# Nanobody substitutions against a YCII-related protein

The target is a YCII-related domain-containing protein from Gammaproteobacteria.

Target sequence: MDYFAIVCFDVAESADGRAKAGEEHRQRLRDLEAEGRLLTAGPLPRTDAYGRITEGYQGSIIIAAFDSLESARQWAKVDPYNAEGVYMETAVYPYKKVF

Starting nanobody, numbered sequentially along the chain: QVQLVESGGGLVQAGGSLRLSCAASGSTSNIYTMGWYRQAPGKQRELVAAIMKDGFTYYADSVKGRFTISRGNAKNTVYLQMNSLSVEDTAVYYCAAIVELPSSSPYIARYERYWGQGTQVTVSS

In silico complex, binder last:
């Protein structure tokens, strides 16, 4: 397996969807972690016009091991956040851990 | 643009069954996911079940084993078979479709979501 970075970008009003599907989303990450496949994951906070961190989130980053780019893409597509329409866009790239 | 029409809602006694239908029309070729959400009075809308283009299904824990989502062959239609209904299942049920927008990049997927008008399901004790 190789690492892949899954970078997700929220719709403007994602807070309700994140609240509704958050537990199921986190369970999927716990499953990866239990298999030793999760490098890291976390939400991306919003910022104001001056770049200061504010309430709410604008996206997520997940770096985890998959057999292929396609398997990483499929895993991301079936996420409860995506089904709730939390994400408007996802990007999935191979990732090489150097540090 | 996608339009979604739900049908099959109604009044049913606890322990009973209903089957909801949702038909998609318009620009349906790129529908990636179809699913069902519900909203009970005073509660937020929640995802109930979804089915992906490849046949993968997702269910909320509260409905697993009781509800089944399926896709029709002839049209962009999905069904929600709801068995062993209880009063807690009383809600307006909304069909939703997620369209994956065309992309030239193998790395980027973009999505749009469309909603139906909803169909009422009422479970009496």
């Amino acid at each position: 397996m190789d690492y892949f970075a899954i970078v997700c970008f929220d719709v403007a009003e994602s807070a309700d969807g994140r609240a509704k599907a958050g537990e199921e989303h986190r369970q999927r990450l716990r499953d990866l972690e239990a298999e030793g496949r999760l490098l890291t994951a976390g939400p991306l906070p919003r910022t104001d016009a001056y770049g200061r961190i504010t309430e709410g989130y604008q996206g997520s980053i997940i770096i985890a091991a998959f057999d292929s780019l396609e398997s990483a893409r499929q895993w991301a597509k079936v996420d409860p956040y995506n089904a709730e329409g939390v994400y408007m866009e996802t990007a999935v790239y191979p990732y090489k851990k150097v540090f | 643009q996608v339009q979604l029409v739900e049908s099959g809602g109604g009044l049913v006694q606890a322990g009973g069954s209903l089957r909801l239908s949702c038909a998609a029309s318009g620009s349906t070729s790129n529908i990636y996911t179809m699913g069902w959400y519900r909203q009970a009075p005073g509660k937020q809308r929640e995802l109930v079940a979804a089915i992906m283009k490849d046949g993968f299904t997702y269910y909320a824990d509260s409905v697993k084993g009781r509800f089944t989502i399926s896709r029709g062959n002839a049209k962009n239609t999905v069904y929600l078979q709801m068995n062993s209904l209880s009063v807690e299942d009383t809600a307006v049920y909304y069909c939703a479709a997620i369209v994956e927008l065309p992309s030239s990049s193998p790395y980027i997927a973009r999505y749009e979501r469309y909603w139906g008008q909803g169909t009422q399901v009422t479970v009496s004790s």

All structures and effects on binding here are computed, not measured, and reflect how a structure prediction model judges the interface.

## CDR2 beside the target helix

The first mutant changes the binder's F to S at position 56, and it scores above the start. F56 has no stable partner, while S56 just grazes target V78. Nearby, binder L47 now meets target A83, binder D54 meets V78, and binder Y58 hydrogen-bonds to the backbone of target K20. Removing an idle ring may let CDR2 settle closer. This becomes the working design.

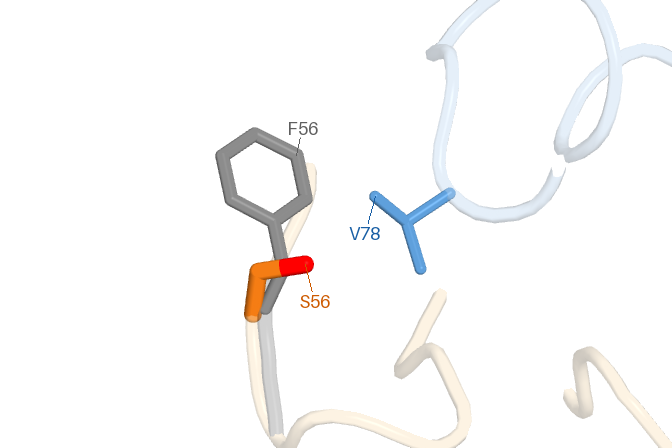
F to S at position 56 beside target V78, with the old side chain gray, the new one orange and the target blue. Dashes in these pictures mark polar contacts in a single prediction; the text counts only contacts that most of the models share.

## CDR3 and its neighboring loops

Combining P to W at position 106 with I to R at position 108 gives a predicted loss. In the working design, the P106 backbone hydrogen-bonds to target R73, and I108 rests against target E89. The mutant cannot be placed reliably, so neither substitution can be singled out.

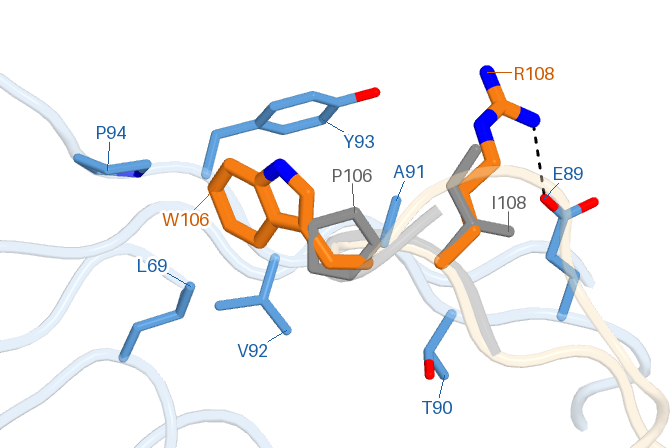
P to W at position 106 and I to R at position 108, near target L69 and E89 through P94.

D to E at position 54, together with Y to R at position 111, scores below the working design. D54 normally touches target V78, while Y111 lies against target N82 and T90 and hydrogen-bonds to T90 and the M88 backbone. Losing the ring could matter, but the new pose is uncertain and either change may contribute.

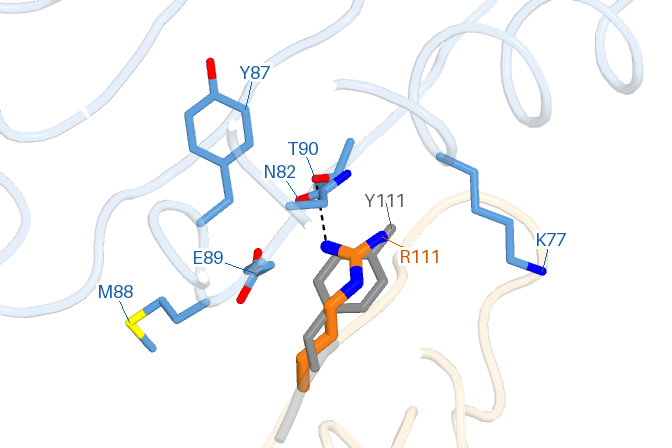
Y to R at position 111, near target N82, M88 and T90.

E to L at position 100 brings a large predicted loss. The glutamate forms a salt bridge with target K77, which leucine cannot do. That missing charge is the likely cause, though there is no dependable pose to confirm it.

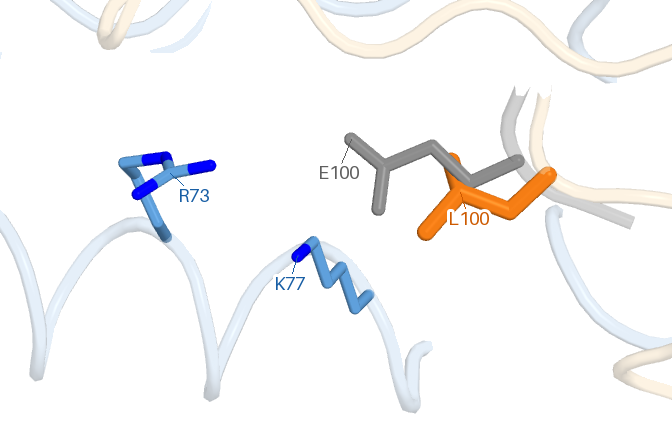
E to L at position 100, with target R73 and K77.

Changing D to T at position 54 scores below the working design. The aspartate sits against target V78, and the mutant's placement is unclear. That contact alone does not explain the preference.

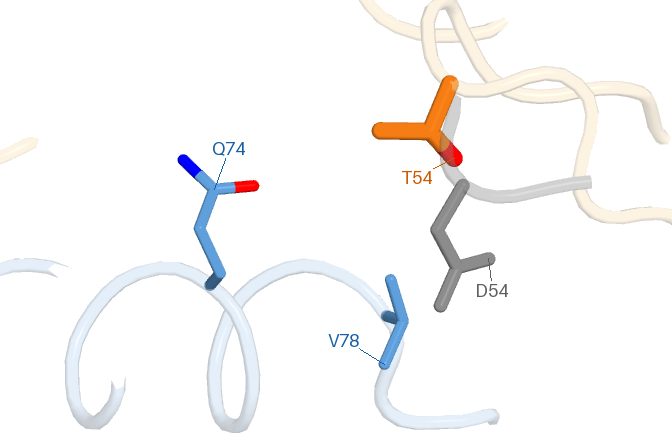
D to T at position 54, with target Q74 and V78.

## The target strand and the adjoining helix

S to T at position 56 plus Y to H at position 107 scores about level with the working design, and neither is kept. Y107 lies against target L69 and Y93 and pairs backbone to backbone with target V92. Histidine keeps the pairing and the Y93 contact, loses L69 and adds a hydrogen bond to the V92 backbone, so another flat ring seems tolerable. T56 has no lasting contact with the target.

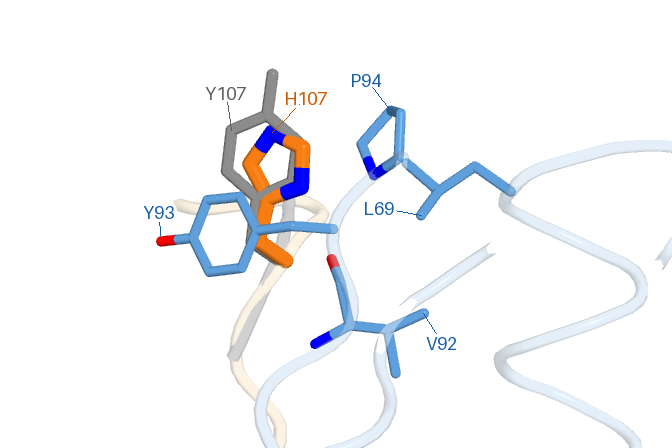
Y to H at position 107, among target L69, V92 and Y93.

With Y to T at position 107, the mutant scores far below the working design. No trustworthy pose emerges, but a short, branched side chain probably cannot span target L69 and Y93 as tyrosine does.

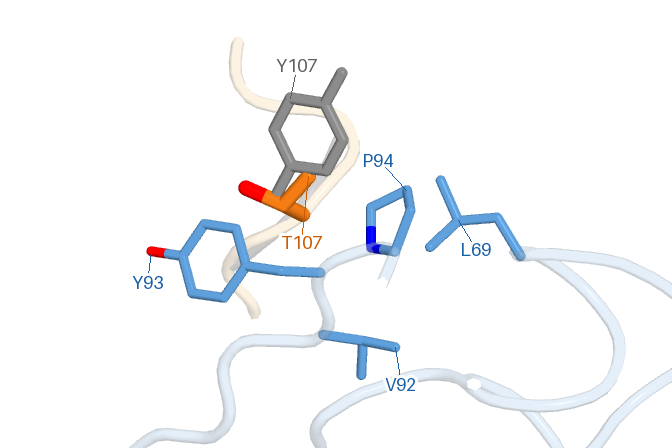
Y to T at position 107, near target L69, V92 and Y93.

Y to G at position 107 is a large predicted loss. Glycine could in principle keep the backbone bond to target V92, yet the model finds no convincing placement. Lost side-chain packing and a floppier loop are both plausible reasons.

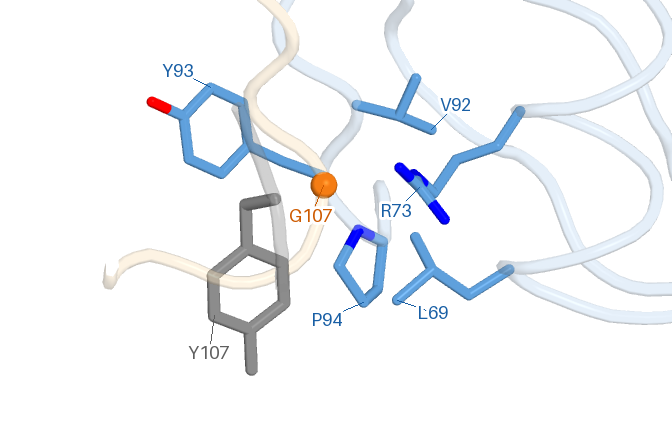
Y to G at position 107, with target L69, R73, V92 and Y93.

Pairing Y to R at position 32 with R to S at position 110 scores far below the working design. Beforehand, Y32 in CDR1 leans on target K77, and R110 in CDR3 on target E89. An arginine beside K77 might be repelled, and serine offers E89 less surface, but the pose is unresolved and the effects cannot be separated.

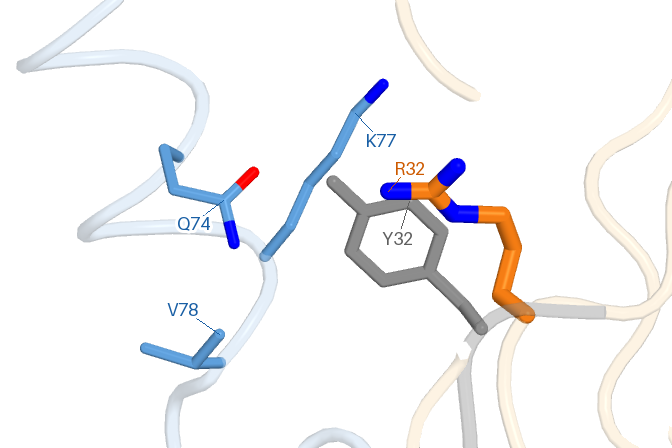
Y to R at position 32, near target Q74, K77 and V78.

Y to M at position 107 gives a predicted loss. Flexible methionine may partly mimic the ring's packing against target L69 and Y93, which would fit a milder drop than with threonine or glycine. Its own contacts are uncertain.

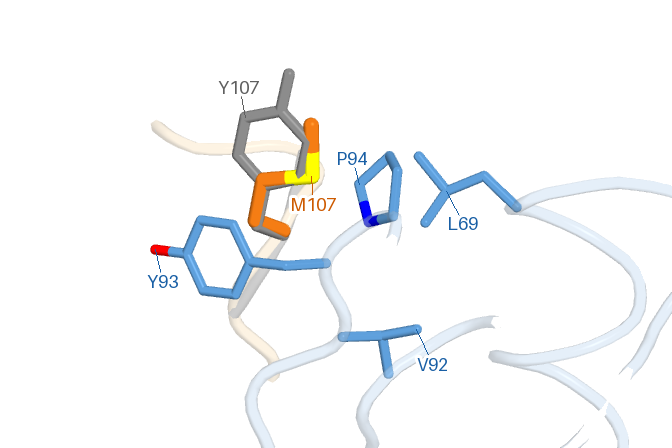
Y to M at position 107, beside target L69 and Y93.

The mutant with Y to L at position 107 scores far below the working design. It has no reliable pose, but the result suggests that hydrophobicity is not enough beside target L69 and Y93, and that a flat shape matters.

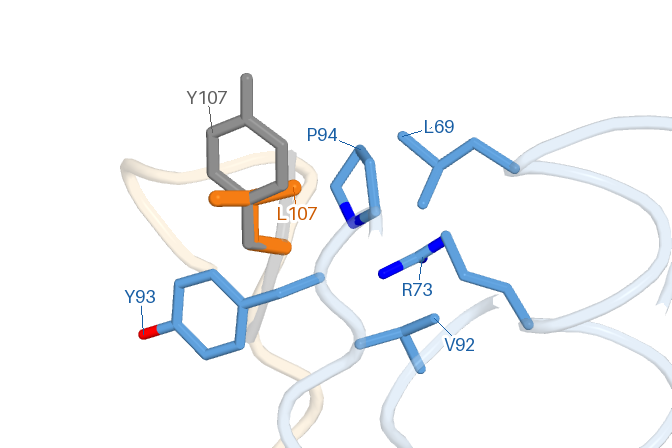
Y to L at position 107, with target L69, R73 and Y93.

A to Q at position 109 comes out as a predicted loss. Alanine's only contact is a backbone pairing with target T90. The mutant's geometry is unsettled, though a long polar side chain may fit poorly between the target's strand and helix.

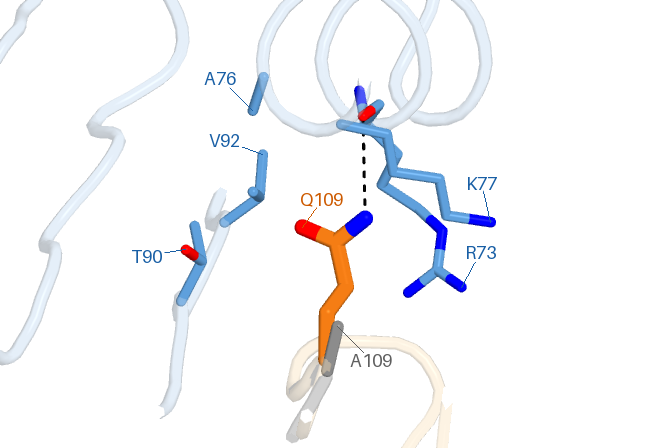
A to Q at position 109, among target R73, A76, K77 and T90.

I to W at position 98 with Y to I at position 107 produces a large predicted loss. I98 touches target A83, where tryptophan could be too bulky, and position 107 again loses its ring. With no credible pose, either or both could be responsible.

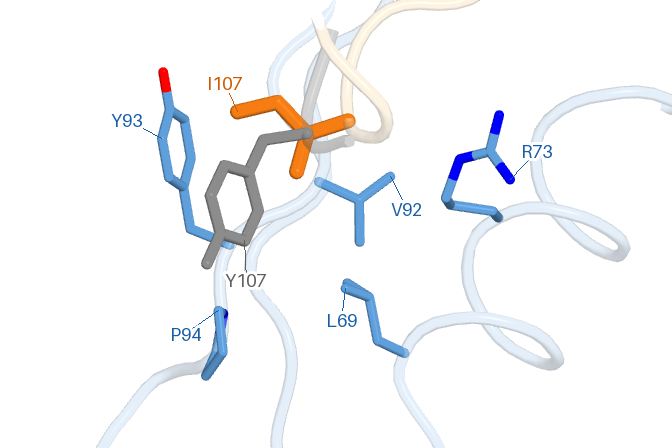
Y to I at position 107, near target L69, V92 and Y93.

T to R at position 33 alongside A to T at position 109 leaves the prediction essentially unchanged, and the pair is not carried forward. R33 keeps the contact with target A83, bonds to its backbone and reaches target E84, while binder M52 and D54 lose target V78. These shifts may cancel. Like alanine, T109 makes only the backbone pairing with target T90.

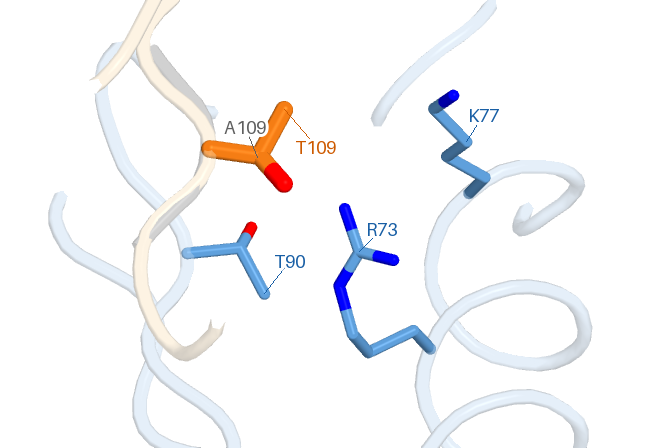
A to T at position 109, with target R73, K77 and T90.

Y to H at position 111 scores below the working design. Tyrosine covers target N82 and T90 and hydrogen-bonds to T90. The smaller ring may not reach as far, although the model cannot place this mutant with confidence.

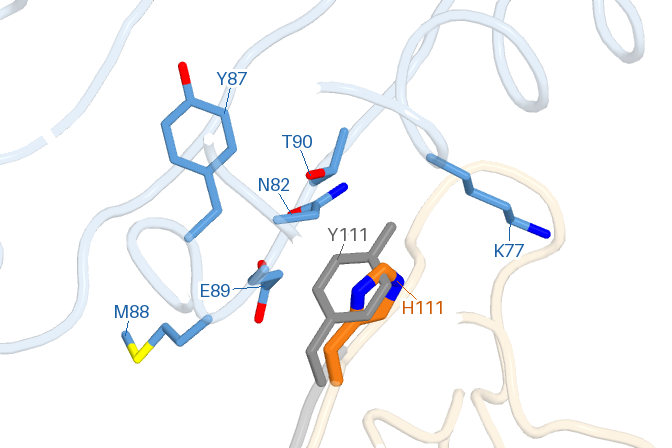
Y to H at position 111, near target N82, M88 and T90.

A to L at position 109 with R to Y at position 110 gives a large predicted gain, and both enter the working design. L109 retains the backbone pairing with target T90 and adds packing against target R73, K77 and T90. Y110 lies against target E89, as arginine did. Elsewhere, binder I108 picks up target A91, while binder Y111 loses its backbone bond to target M88. Leucine plausibly fills space along the hydrocarbon stems of R73 and K77, but no mutant separates its share from that of Y110.

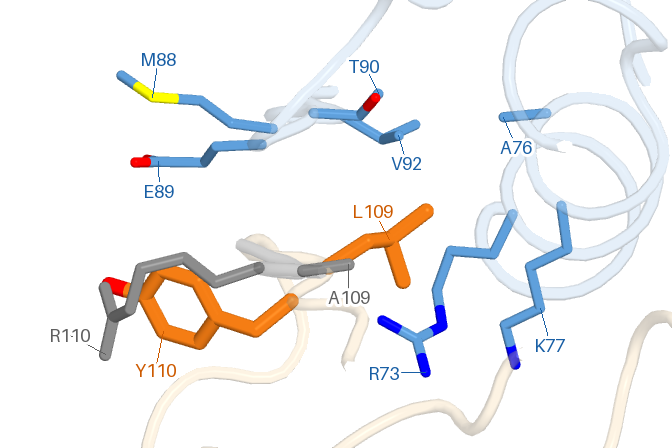
A to L at position 109 and R to Y at position 110, with target R73, K77, E89 and T90.

L to I at position 109 scores above this new working design and is kept. Isoleucine touches the same target residues and preserves the backbone pairing. The difference appears at binder Y111, which now also meets target Y87, M88 and E89. Beta-branched residues favor extended backbones, so isoleucine may align CDR3 with the strand while supplying nonpolar bulk that threonine lacks.

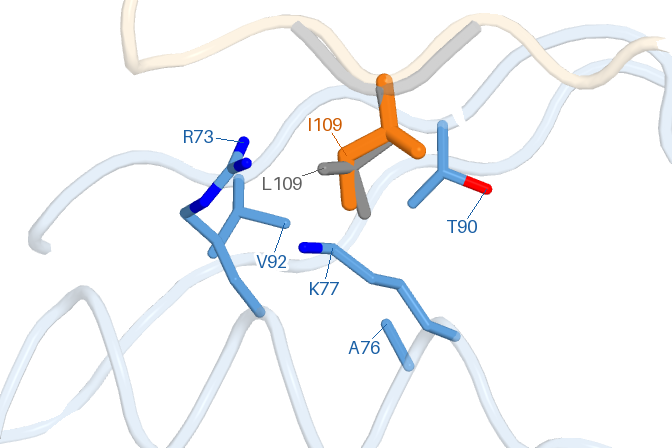
L to I at position 109, among target R73, K77 and T90.

## The helix face around target K77 and V78

M to Y at position 52 combined with P to N at position 106 scores far below the working design. Both direct contacts survive, with Y52 against target V78 and the N106 backbone bonded to target R73. However, binder Y32 loses its hydrogen bond to target K77, binder Y58 loses its bond to target K20, and binder D54 leaves V78. A bulkier residue at 52 or a less rigid loop at 106 could be shifting the interface.

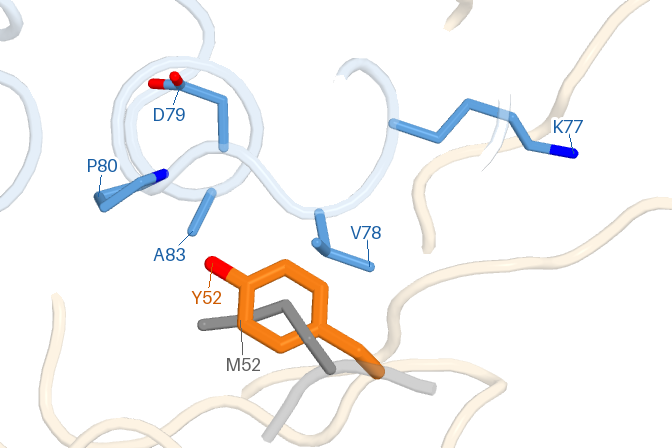
M to Y at position 52, near target V78, P80 and A83.

E to L at position 100, now in the presence of I109 and Y110, is again a large predicted loss. Glutamate here forms salt bridges with target R73 and K77, whereas leucine merely rests against K77. The hydrogen bond from binder Y32 to K77 also disappears. The same result in two backgrounds suggests that charge matters at this spot.

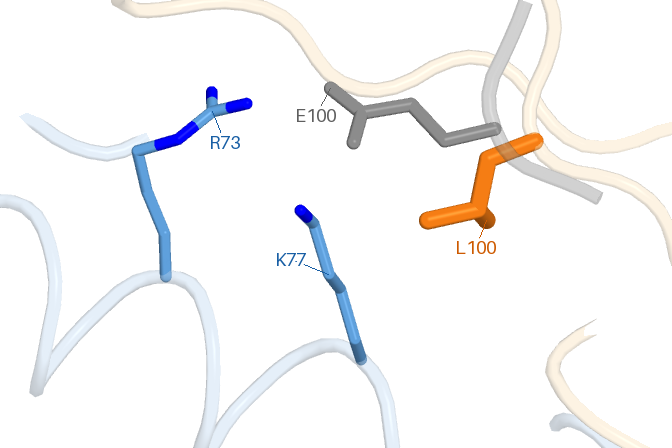
E to L at position 100, beside target R73 and K77.

## The whole interface

The best design scores far above the start. It carries F to S at position 56, A to I at position 109 and R to Y at position 110.

Final sequence: QVQLVESGGGLVQAGGSLRLSCAASGSTSNIYTMGWYRQAPGKQRELVAAIMKDGSTYYADSVKGRFTISRGNAKNTVYLQMNSLSVEDTAVYYCAAIVELPSSSPYIIYYERYWGQGTQVTVSS

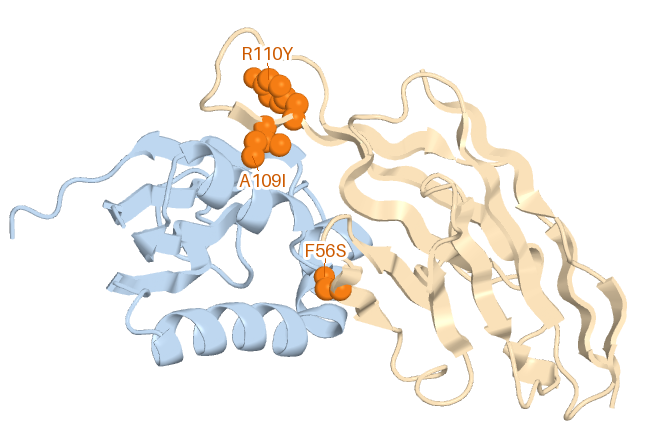
The final complex, with the target pale blue, the binder pale orange and side chains that differ from the start as orange spheres.

The predictions favor a CDR3 that pairs its backbone with target T90 and V92 and covers the surrounding surface. That means a flat ring at binder position 107, isoleucine or, less well, leucine at 109, and tyrosine at 111. Tyrosine at 110 fits, though its own contribution is untested. Binder position 100 is best left as glutamate, facing target R73 and K77.

Along the target's helices, the favored design has a small serine at 56 and keeps aspartate at 54. Binder Y32, M52, Y58 and I98 also make modelled contacts there, but none is tested alone.

The predictions argue against nonaromatic residues at 107, glutamine at 109, histidine at 111, threonine at 54 and leucine in place of the charge at 100. Target R73 and K77 appear to want both kinds of partner: a nonpolar side chain along their stems and an acid at their tips.